# Mutational analysis of a minibinder against a peptidase S26 domain-containing protein

The target was a peptidase S26 domain-containing protein from Alphaproteobacteria.

Target sequence: MSDPVVIPLSAVASQTVLVPLSSQSIQLDIAQLATGLFMNITLNGTLVMAGVLCQDRTWIVRKSYFGLPGDLVFVDTMGTDDPDYSGLGKRYLLYYQEGQNV

Starting minibinder sequence: GKRRPNGFYYFSEKFLEKVDKEDLQDFLSRFLTPEFIEWQAKMFDAKSLLRFLRLVKEQPDYKKSPEIRKVARRAIRDLAKKNPEAKKLLQ

Predicted structure:
């Protein structure tokens, strides 16, 4: 199992991140709503997950439903709080772990 | 993470066939807000949005909340401009 990769994020309320993970084109749409931080995932141009509530130390994909050979997880580096937009990229880091939940 | 259930959903045909309906309903009862609907309406392609808006109309909150009905019907009207099948949701 390789080392996890940090996905760079900006501390903004809404962003789209395009990142290659495991040789695949991944688009993450991340938005801060009043009820939490949410994520949509597009794999190779096809929307495959939507409306995922981002939670601290909680795997996002959890199963290999759509061919991503790994998973995503937020980690609060200062505690156990769920991520919010103001701490993205610093307090709240998003990791990709190849081999996770495959 | 372990402090509360991870709520998520997506509208692939495979997911909708296999999702635990009680888990999906629990998530929607907590997080299907006007703001959530507006965000998804911006992000979804027309086919996915149609599926989502059908699901929204089936929810108790659609029947009970004027705010949810307002934003959902606006999204349906906008979608109907490019997808005539969406007109059926305006009833």
């Amino acid at each position: 199992m390789s080392d996890p990769v940090v996905i760079p994020l900006s501390a903004v309320a809404s962003q789209t991140v395009l990142v290659p993970l495991s040789s695949q084109s991944i688009q993450l749409d991340i938005a801060q709503l009043a009820t939490g931080l949410f994520m949509n995932i597009t794999l190779n141009g096809t929307l495959v997950m939507a409306g995922v509530l981002c939670q601290d130390r909680t795997w996002i994909v959890r199963k290999s439903y759509f061919g991503l050979p790994g998973d995503l997880v937020f980690v609060d580096t200062m505690g156990t709080d769920d991520p919010d937009y103001s701490g993205l990229g610093k307090r709240y880091l998003l990791y990709y772990q190849e081999g996770q939940n495959v | 993470g372990k402090r509360r259930p991870n709520g998520f959903y997506y509208f692939s045909e495979k997911f909708l066939e296999k999702v635990d309906k009680e888990d999906l309903q629990d998530f929607l009862s907590r997080f299907l807000t006007p703001e959530f609907i507006e965000w998804q309406a911006k992000m979804f392609d027309a086919k996915s949005l149609l599926r989502f808006l059908r699901l929204v109309k089936e929810q108790p909150d659609y029947k009970k909340s004027p705010e949810i009905r307002k934003v959902a019907r606006r999204a349906i009207r906008d979608l109907a401009k490019k997808n005539p099948e969406a007109k059926k949701l305006l009833q």

All structures and changes in binding were computed by a model that rates predicted interfaces, not measured.

## The N-terminal loop and helix 2

The first mutant carried F8Q, Y10F and E35D. In the binder's N-terminal loop, Phe8 had rested on target Met49 and Val52, and Tyr10 on target Val48 and Met49. Glu35, in binder helix 2, had touched target Leu33 and hydrogen-bonded to the Ala34 backbone. The mutant was predicted to bind more tightly and became the template, the design on which further mutations were made. Gln8 kept target Met49 and added a hydrogen bond to the Ile60 backbone, Phe10 kept only Met49, and Asp35 reproduced the glutamate's contacts. The new bond may have anchored the loop, although no mutation was tested alone.

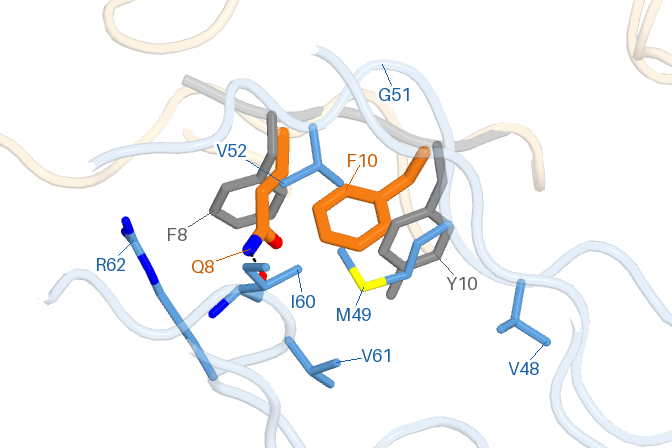
F8Q and Y10F near target Val48, Met49, Val52 and Ile60, with old side chains in gray, new ones in orange and target residues in blue. These views use one predicted model apiece and draw its polar contacts as dashes; the description keeps to bonds found in a majority of the models.

W39A and M43R both altered helix 2. Binder Trp39 had spread across target Asp29, Ala31, Leu33, Phe38, Met39 and Asn40, while Met43 had met target Asp29. This pair came out far behind in the prediction. The model could not place the binder reliably, probably because a methyl group cannot cover the strand surface that the indole ring had buried.

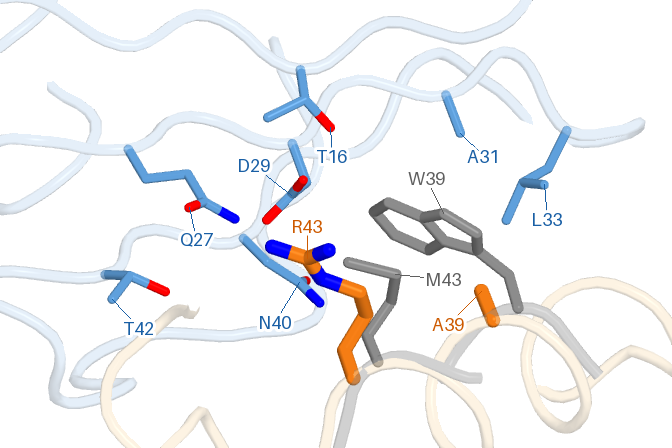
W39A and M43R, overlaid on the template pose, near target Asp29, Ala31, Leu33 and Asn40.

R3N changed a binder loop arginine with no stable target contact, and D35P replaced the aspartate lying against target Leu33 and Ala34. Together they were expected to hurt binding greatly, and no dependable complex emerged. Proline may have distorted this end of helix 2 or removed the hydrogen bond to target Ala34.

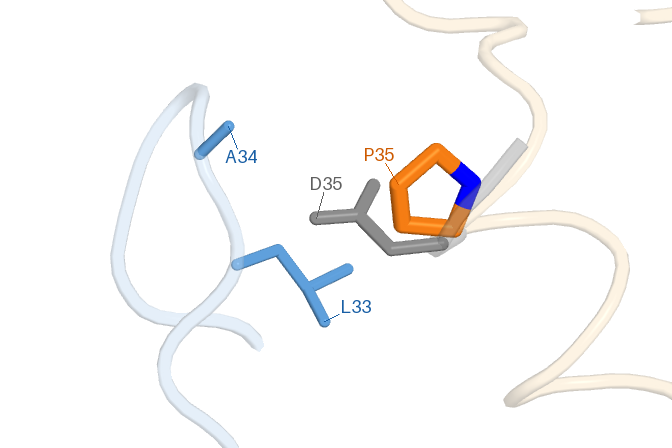
D35P beside target Leu33 and Ala34.

## The helical face around target Phe38 and its flanking loops

F27S, T33Q and F36V were introduced together. Phe27 in binder helix 1 had leaned on target Phe38, loop residue Thr33 had grazed target Thr35, and Phe36 in helix 2 had covered target Leu33, Phe38 and Gly51. By the score, the mutant was far inferior. Its position on the target was uncertain, plausibly because two rings enclosing target Phe38 had been lost at once.

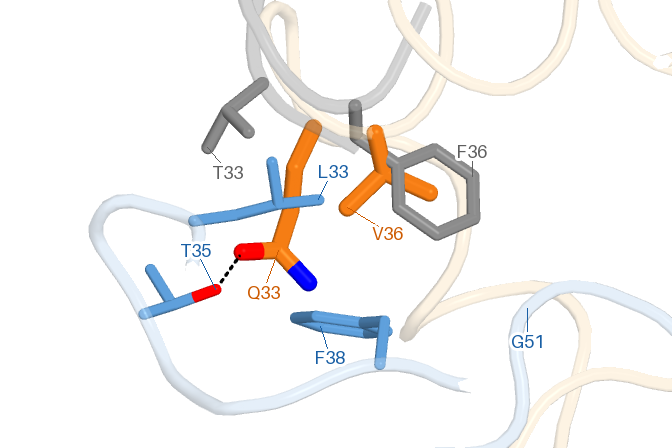
F36V and T33Q near target Leu33, Thr35, Phe38 and Gly51.

Another mutant combined P5D, F15W and F31L. Binder Pro5 had brushed target Gln55 and Arg62, Phe15 had brushed target Tyr65, and Phe31 in helix 1 had sat against target Thr35, Phe38 and Leu53. The combination was predicted to diminish binding. Asp5 formed a salt bridge with target Arg62 and Trp15 settled on Tyr65, but Leu31 no longer reached target Thr35, and binder Phe27 lost target Phe38. Looser packing by helix 1 seemed to outweigh the gains in the loop.

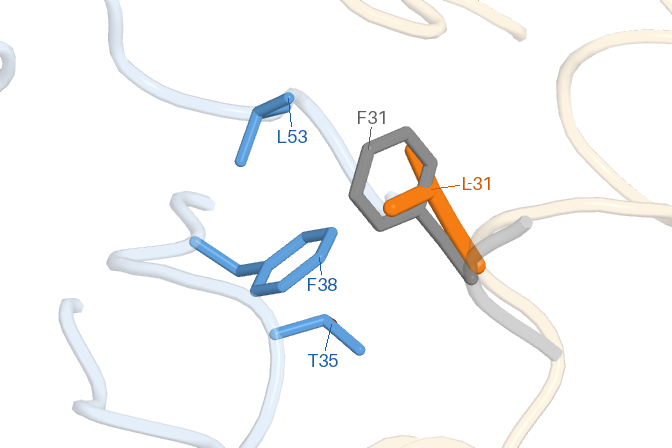
F31L beside target Thr35, Phe38 and Leu53.

Y9V was paired with F36L. Binder Tyr9 had shared a backbone-to-backbone hydrogen bond with target Ala50, and Phe36 had contacted target Leu33, Phe38 and Gly51. Predicted binding was much weaker, with no well-defined docking. Leucine may have fitted less well than a flat ring over target Gly51, which has no side chain, though valine could also have disturbed the loop.

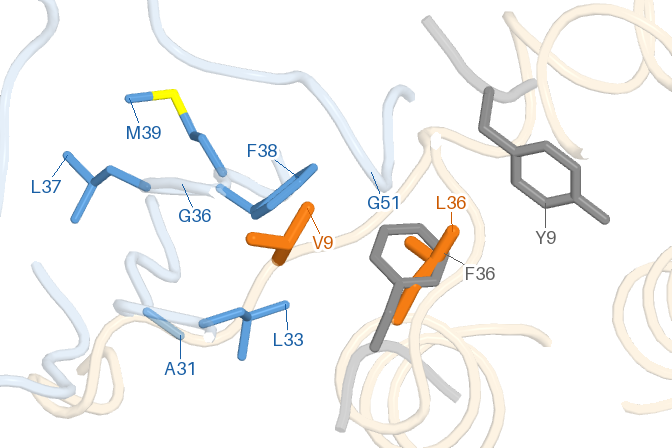
Y9V and F36L, overlaid on the template pose, near target Leu33, Phe38 and Gly51.

R4S, F36Y and Q40S came next. Binder Arg4 had lightly touched target Gln55, Thr58 and Arg62, Phe36 had occupied its nonpolar site by target Phe38, and Gln40 had hydrogen-bonded to target Asn40. The prediction put this mutant far behind the template and gave it no trustworthy orientation. The site may have had no room for a hydroxyl, but loss of the glutamine's hydrogen bond was another possible cause.

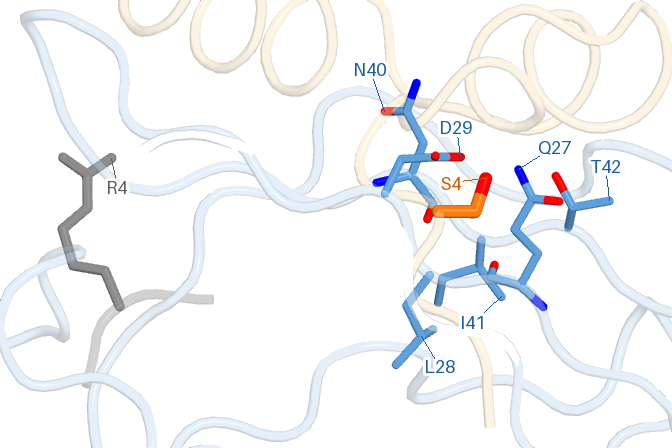
R4S, overlaid on the template pose, with target Gln27, Asp29, Asn40 and Thr42.

F11N and D35R replaced a binder loop phenylalanine resting on target Ala50 and the aspartate contacting target Leu33 and Ala34. They were predicted to diminish binding sharply. Without a reliable complex, lost nonpolar packing and the bulkier, oppositely charged residue at position 35 could not be separated as causes.

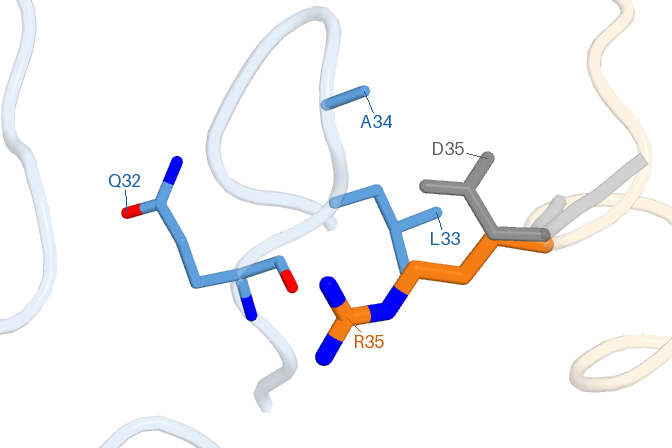
D35R, overlaid on the template pose, beside target Gln32, Leu33 and Ala34.

W39A was then combined with F44H. Binder Trp39 had spanned the target strands carrying Ala31 and Phe38, and Phe44, just past helix 2, had lain on target Leu47 and Ala50. This mutant was greatly inferior by the score and could not be docked with confidence. Two similar results with different partner mutations pointed to the missing tryptophan, without isolating it.

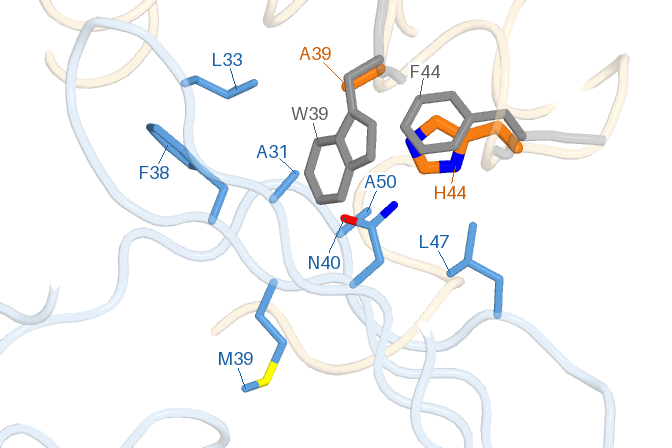
W39A and F44H, overlaid on the template pose, near target Ala31, Phe38, Leu47 and Ala50.

## The interface edges near target Asp29, Tyr65 and Gln55

F36M, M43K and Q59L were made in one mutant. Binder Phe36 had covered target Leu33, Phe38 and Gly51, Met43 had touched target Asp29, and Gln59 had made no lasting contact. The set was expected to hurt binding severely, and the model found no convincing placement. As in the earlier mutants at position 36, loss of the well-fitted phenyl ring was a likely cause.

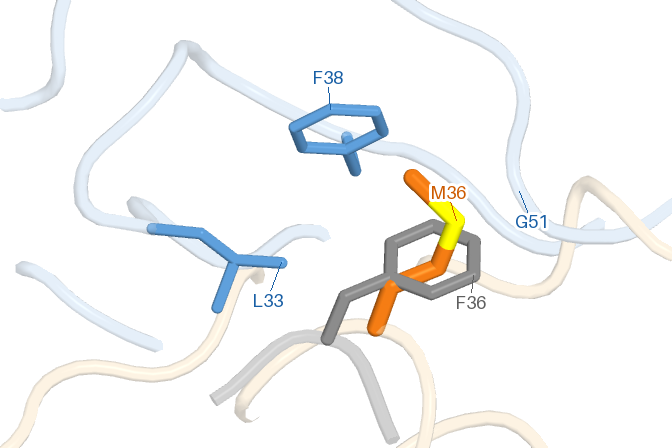
F36M, overlaid on the template pose, beside target Leu33, Phe38 and Gly51.

F15Y was tested with M43K. Binder Phe15 had only skimmed target Tyr65, and Met43 had lain against target Asp29. The pair was predicted to boost binding, and this mutant became the template. Tyr15 packed against target Tyr65 and hydrogen-bonded to the backbone of Tyr65 and Phe66, while Lys43 kept the contact with target Asp29 and added a salt bridge. Each side chain apparently supplied a polar group that its predecessor lacked. The result also made M43K an unlikely cause of the preceding loss.

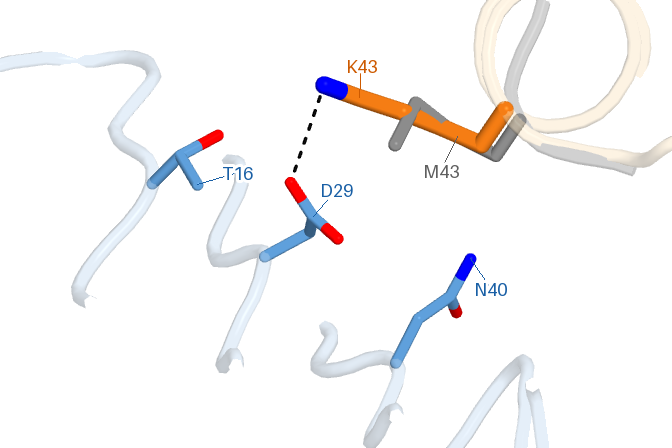
M43K near target Thr16, Asp29 and Asn40.

K2R and P5G changed the binder's N-terminal loop, where Lys2 had made glancing contact with target Asp82, and Pro5 with target Leu53. Predicted binding was essentially unchanged, so the template was retained. Arg2 and Gly5 only grazed target Gln55 and Arg62, respectively, suggesting that these positions contributed little.

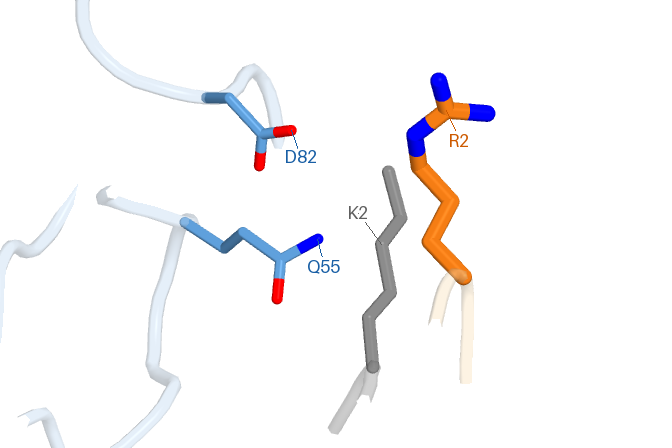
K2R near target Gln55 and Asp82.

## The target strands from Leu33 to Leu53

K2H, F27T and D35F were combined. Binder Lys2 had brushed target Asp82, Phe27 had rested on target Phe38 and Gly51, and Asp35 had engaged target Leu33 and Ala34. The mutant was predicted to bind far more weakly and had no settled binding mode. Threonine was probably too small to replace the ring at position 27, and phenylalanine may have disrupted the hydrogen bond at position 35.

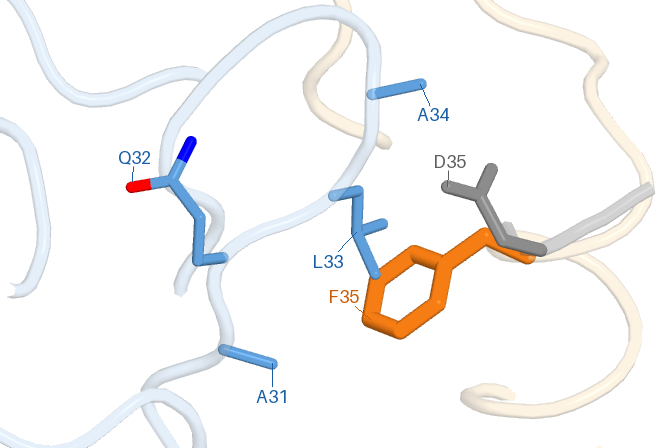
D35F, overlaid on the template pose, near target Gln32, Leu33 and Ala34.

P5I, D35E and K42Q followed. Binder Pro5 had skimmed target Leu53, Asp35 had contacted target Leu33 and Ala34, and Lys42 had lacked a consistent partner. The mutant came out level in the prediction and was not carried forward. Glu35 preserved the aspartate's contacts, and Gln42 remained unengaged. Ile5 packed against target Leu53, both Ile5 and binder Arg3 made backbone hydrogen bonds to target Gln55, and binder Tyr9 and Phe10 gained packing on target Ala50 and Val48. Why these additions brought no advantage was unclear.

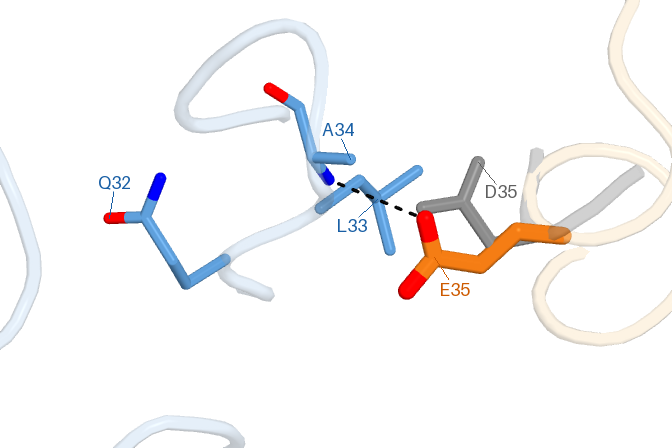
D35E beside target Gln32, Leu33 and Ala34.

F10Y and F44L altered two binder loops. Phe10 had held no stable contact in this template, whereas Phe44 had covered target Leu47 and Ala50. The mutant was superior by the score and became the template. The restored Tyr10 lay against target Val48, Met49 and Phe66, and Leu44 kept only Leu47. Elsewhere, binder Tyr9 gained packing on target Ala50, and Lys43 a hydrogen bond to target Thr16. The smaller leucine may have let the binder seat more closely, though the tyrosine could equally have been responsible.

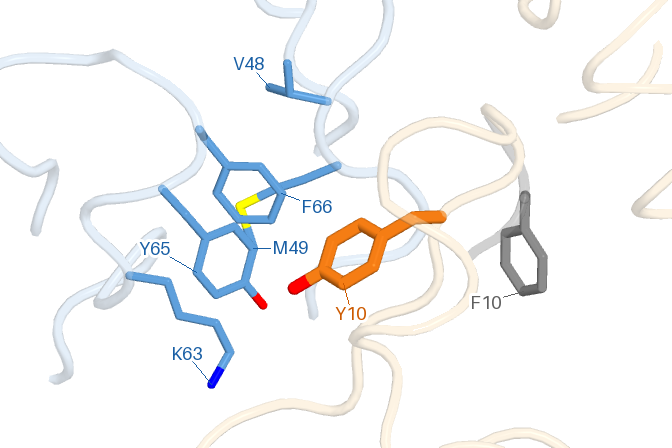
F10Y near target Val48, Met49 and Phe66, with the previous binder overlaid on the mutant pose.

K2R, F27D and K43N were made on this template. Binder Lys2 had touched target Thr80 and hydrogen-bonded to its backbone, Phe27 had covered target Phe38 and Gly51, and Lys43 had bonded to target Thr16 and Asp29. The mutant fell far behind in the prediction. Arg2 and Asp27 had no lasting contacts, and Asn43 only brushed target Asp29 and Asn40. Binder Tyr10 lost target Met49 and Phe31 lost target Thr35, although Phe11 gained target Leu47. Since K2R had been tolerated earlier, the likelier causes were a charge placed at a nonpolar site and the lost salt bridge.

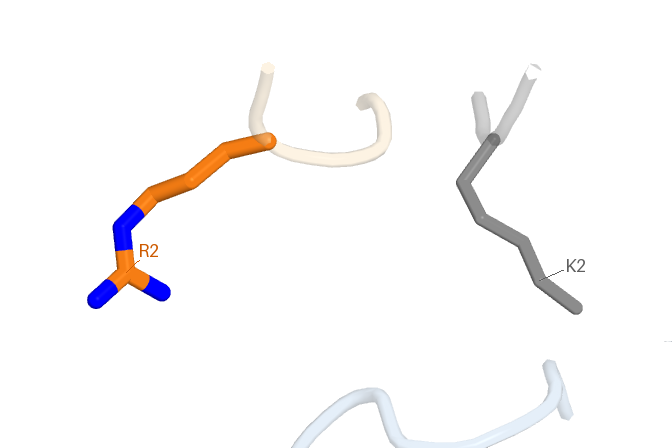
K2R, with the template overlaid on the mutant pose and no target residue near enough to draw.

F31Y and F36M changed one ring in each of binder helices 1 and 2. Phe31 had contacted target Thr35, Phe38 and Leu53, and Phe36 had contacted target Leu33, Phe38 and Gly51. The pair was expected to hurt binding badly, and no reliable complex was obtained. Flexible methionine again seemed a poor substitute for Phe36, while the effect of the hydroxyl at position 31 remained unresolved.

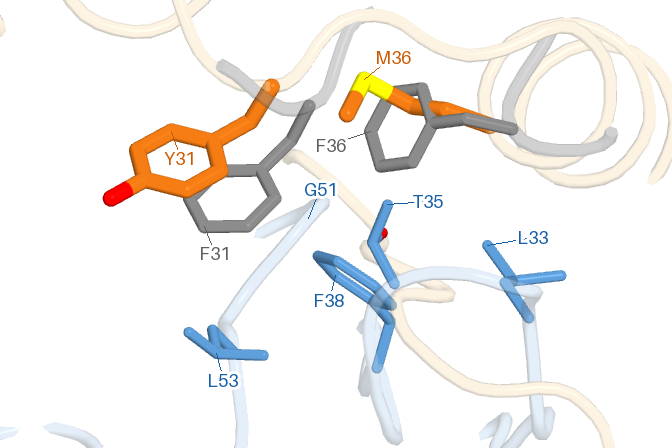
F31Y and F36M, overlaid on the template pose, near target Leu33, Thr35, Phe38, Gly51 and Leu53.

## The whole interface

The best design was the template produced by F10Y and F44L. It differed from the start by F8Q, F15Y, E35D, M43K and F44L, had a confidently modelled interface, and was predicted to bind far more tightly than the starting minibinder.

Final sequence: GKRRPNGQYYFSEKYLEKVDKEDLQDFLSRFLTPDFIEWQAKKLDAKSLLRFLRLVKEQPDYKKSPEIRKVARRAIRDLAKKNPEAKKLLQ

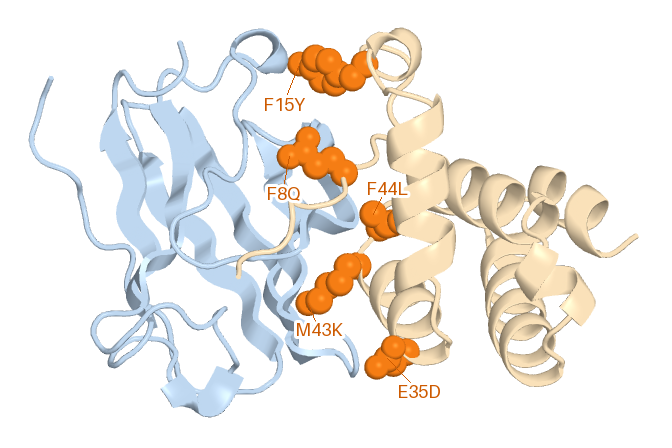
The final complex, with the target in pale blue, the binder in pale orange and side chains that differ from the start as orange spheres.

The predictions favored an aromatic core of binder Phe27, Phe31, Phe36 and Trp39 around target Phe38 and its neighbors Leu33, Gly51 and Leu53. Every mutant that altered one of these rings came out behind, although each carried more than one mutation. Beside the core, the favored residues were Asp or Glu at binder position 35 by the target Ala34 backbone, Gln40 facing target Asn40, Lys43 pairing with target Asp29, and a nonpolar residue such as Leu44 on target Leu47.

In the binder's N-terminal loop, the predictions favored packing combined with hydrogen bonds to the target backbone: Gln8 to Ile60, the Tyr9 main chain to Ala50, and Tyr15 to Phe66, with Tyr10 lying across target Val48 and Met49. Binder positions 2, 5 and 42 tolerated some change without evident benefit. The predictions argued against smaller, flexible or polar replacements in the core and, less certainly, against Pro, Arg or Phe at position 35, Val at position 9 and Asn at position 11 or 43.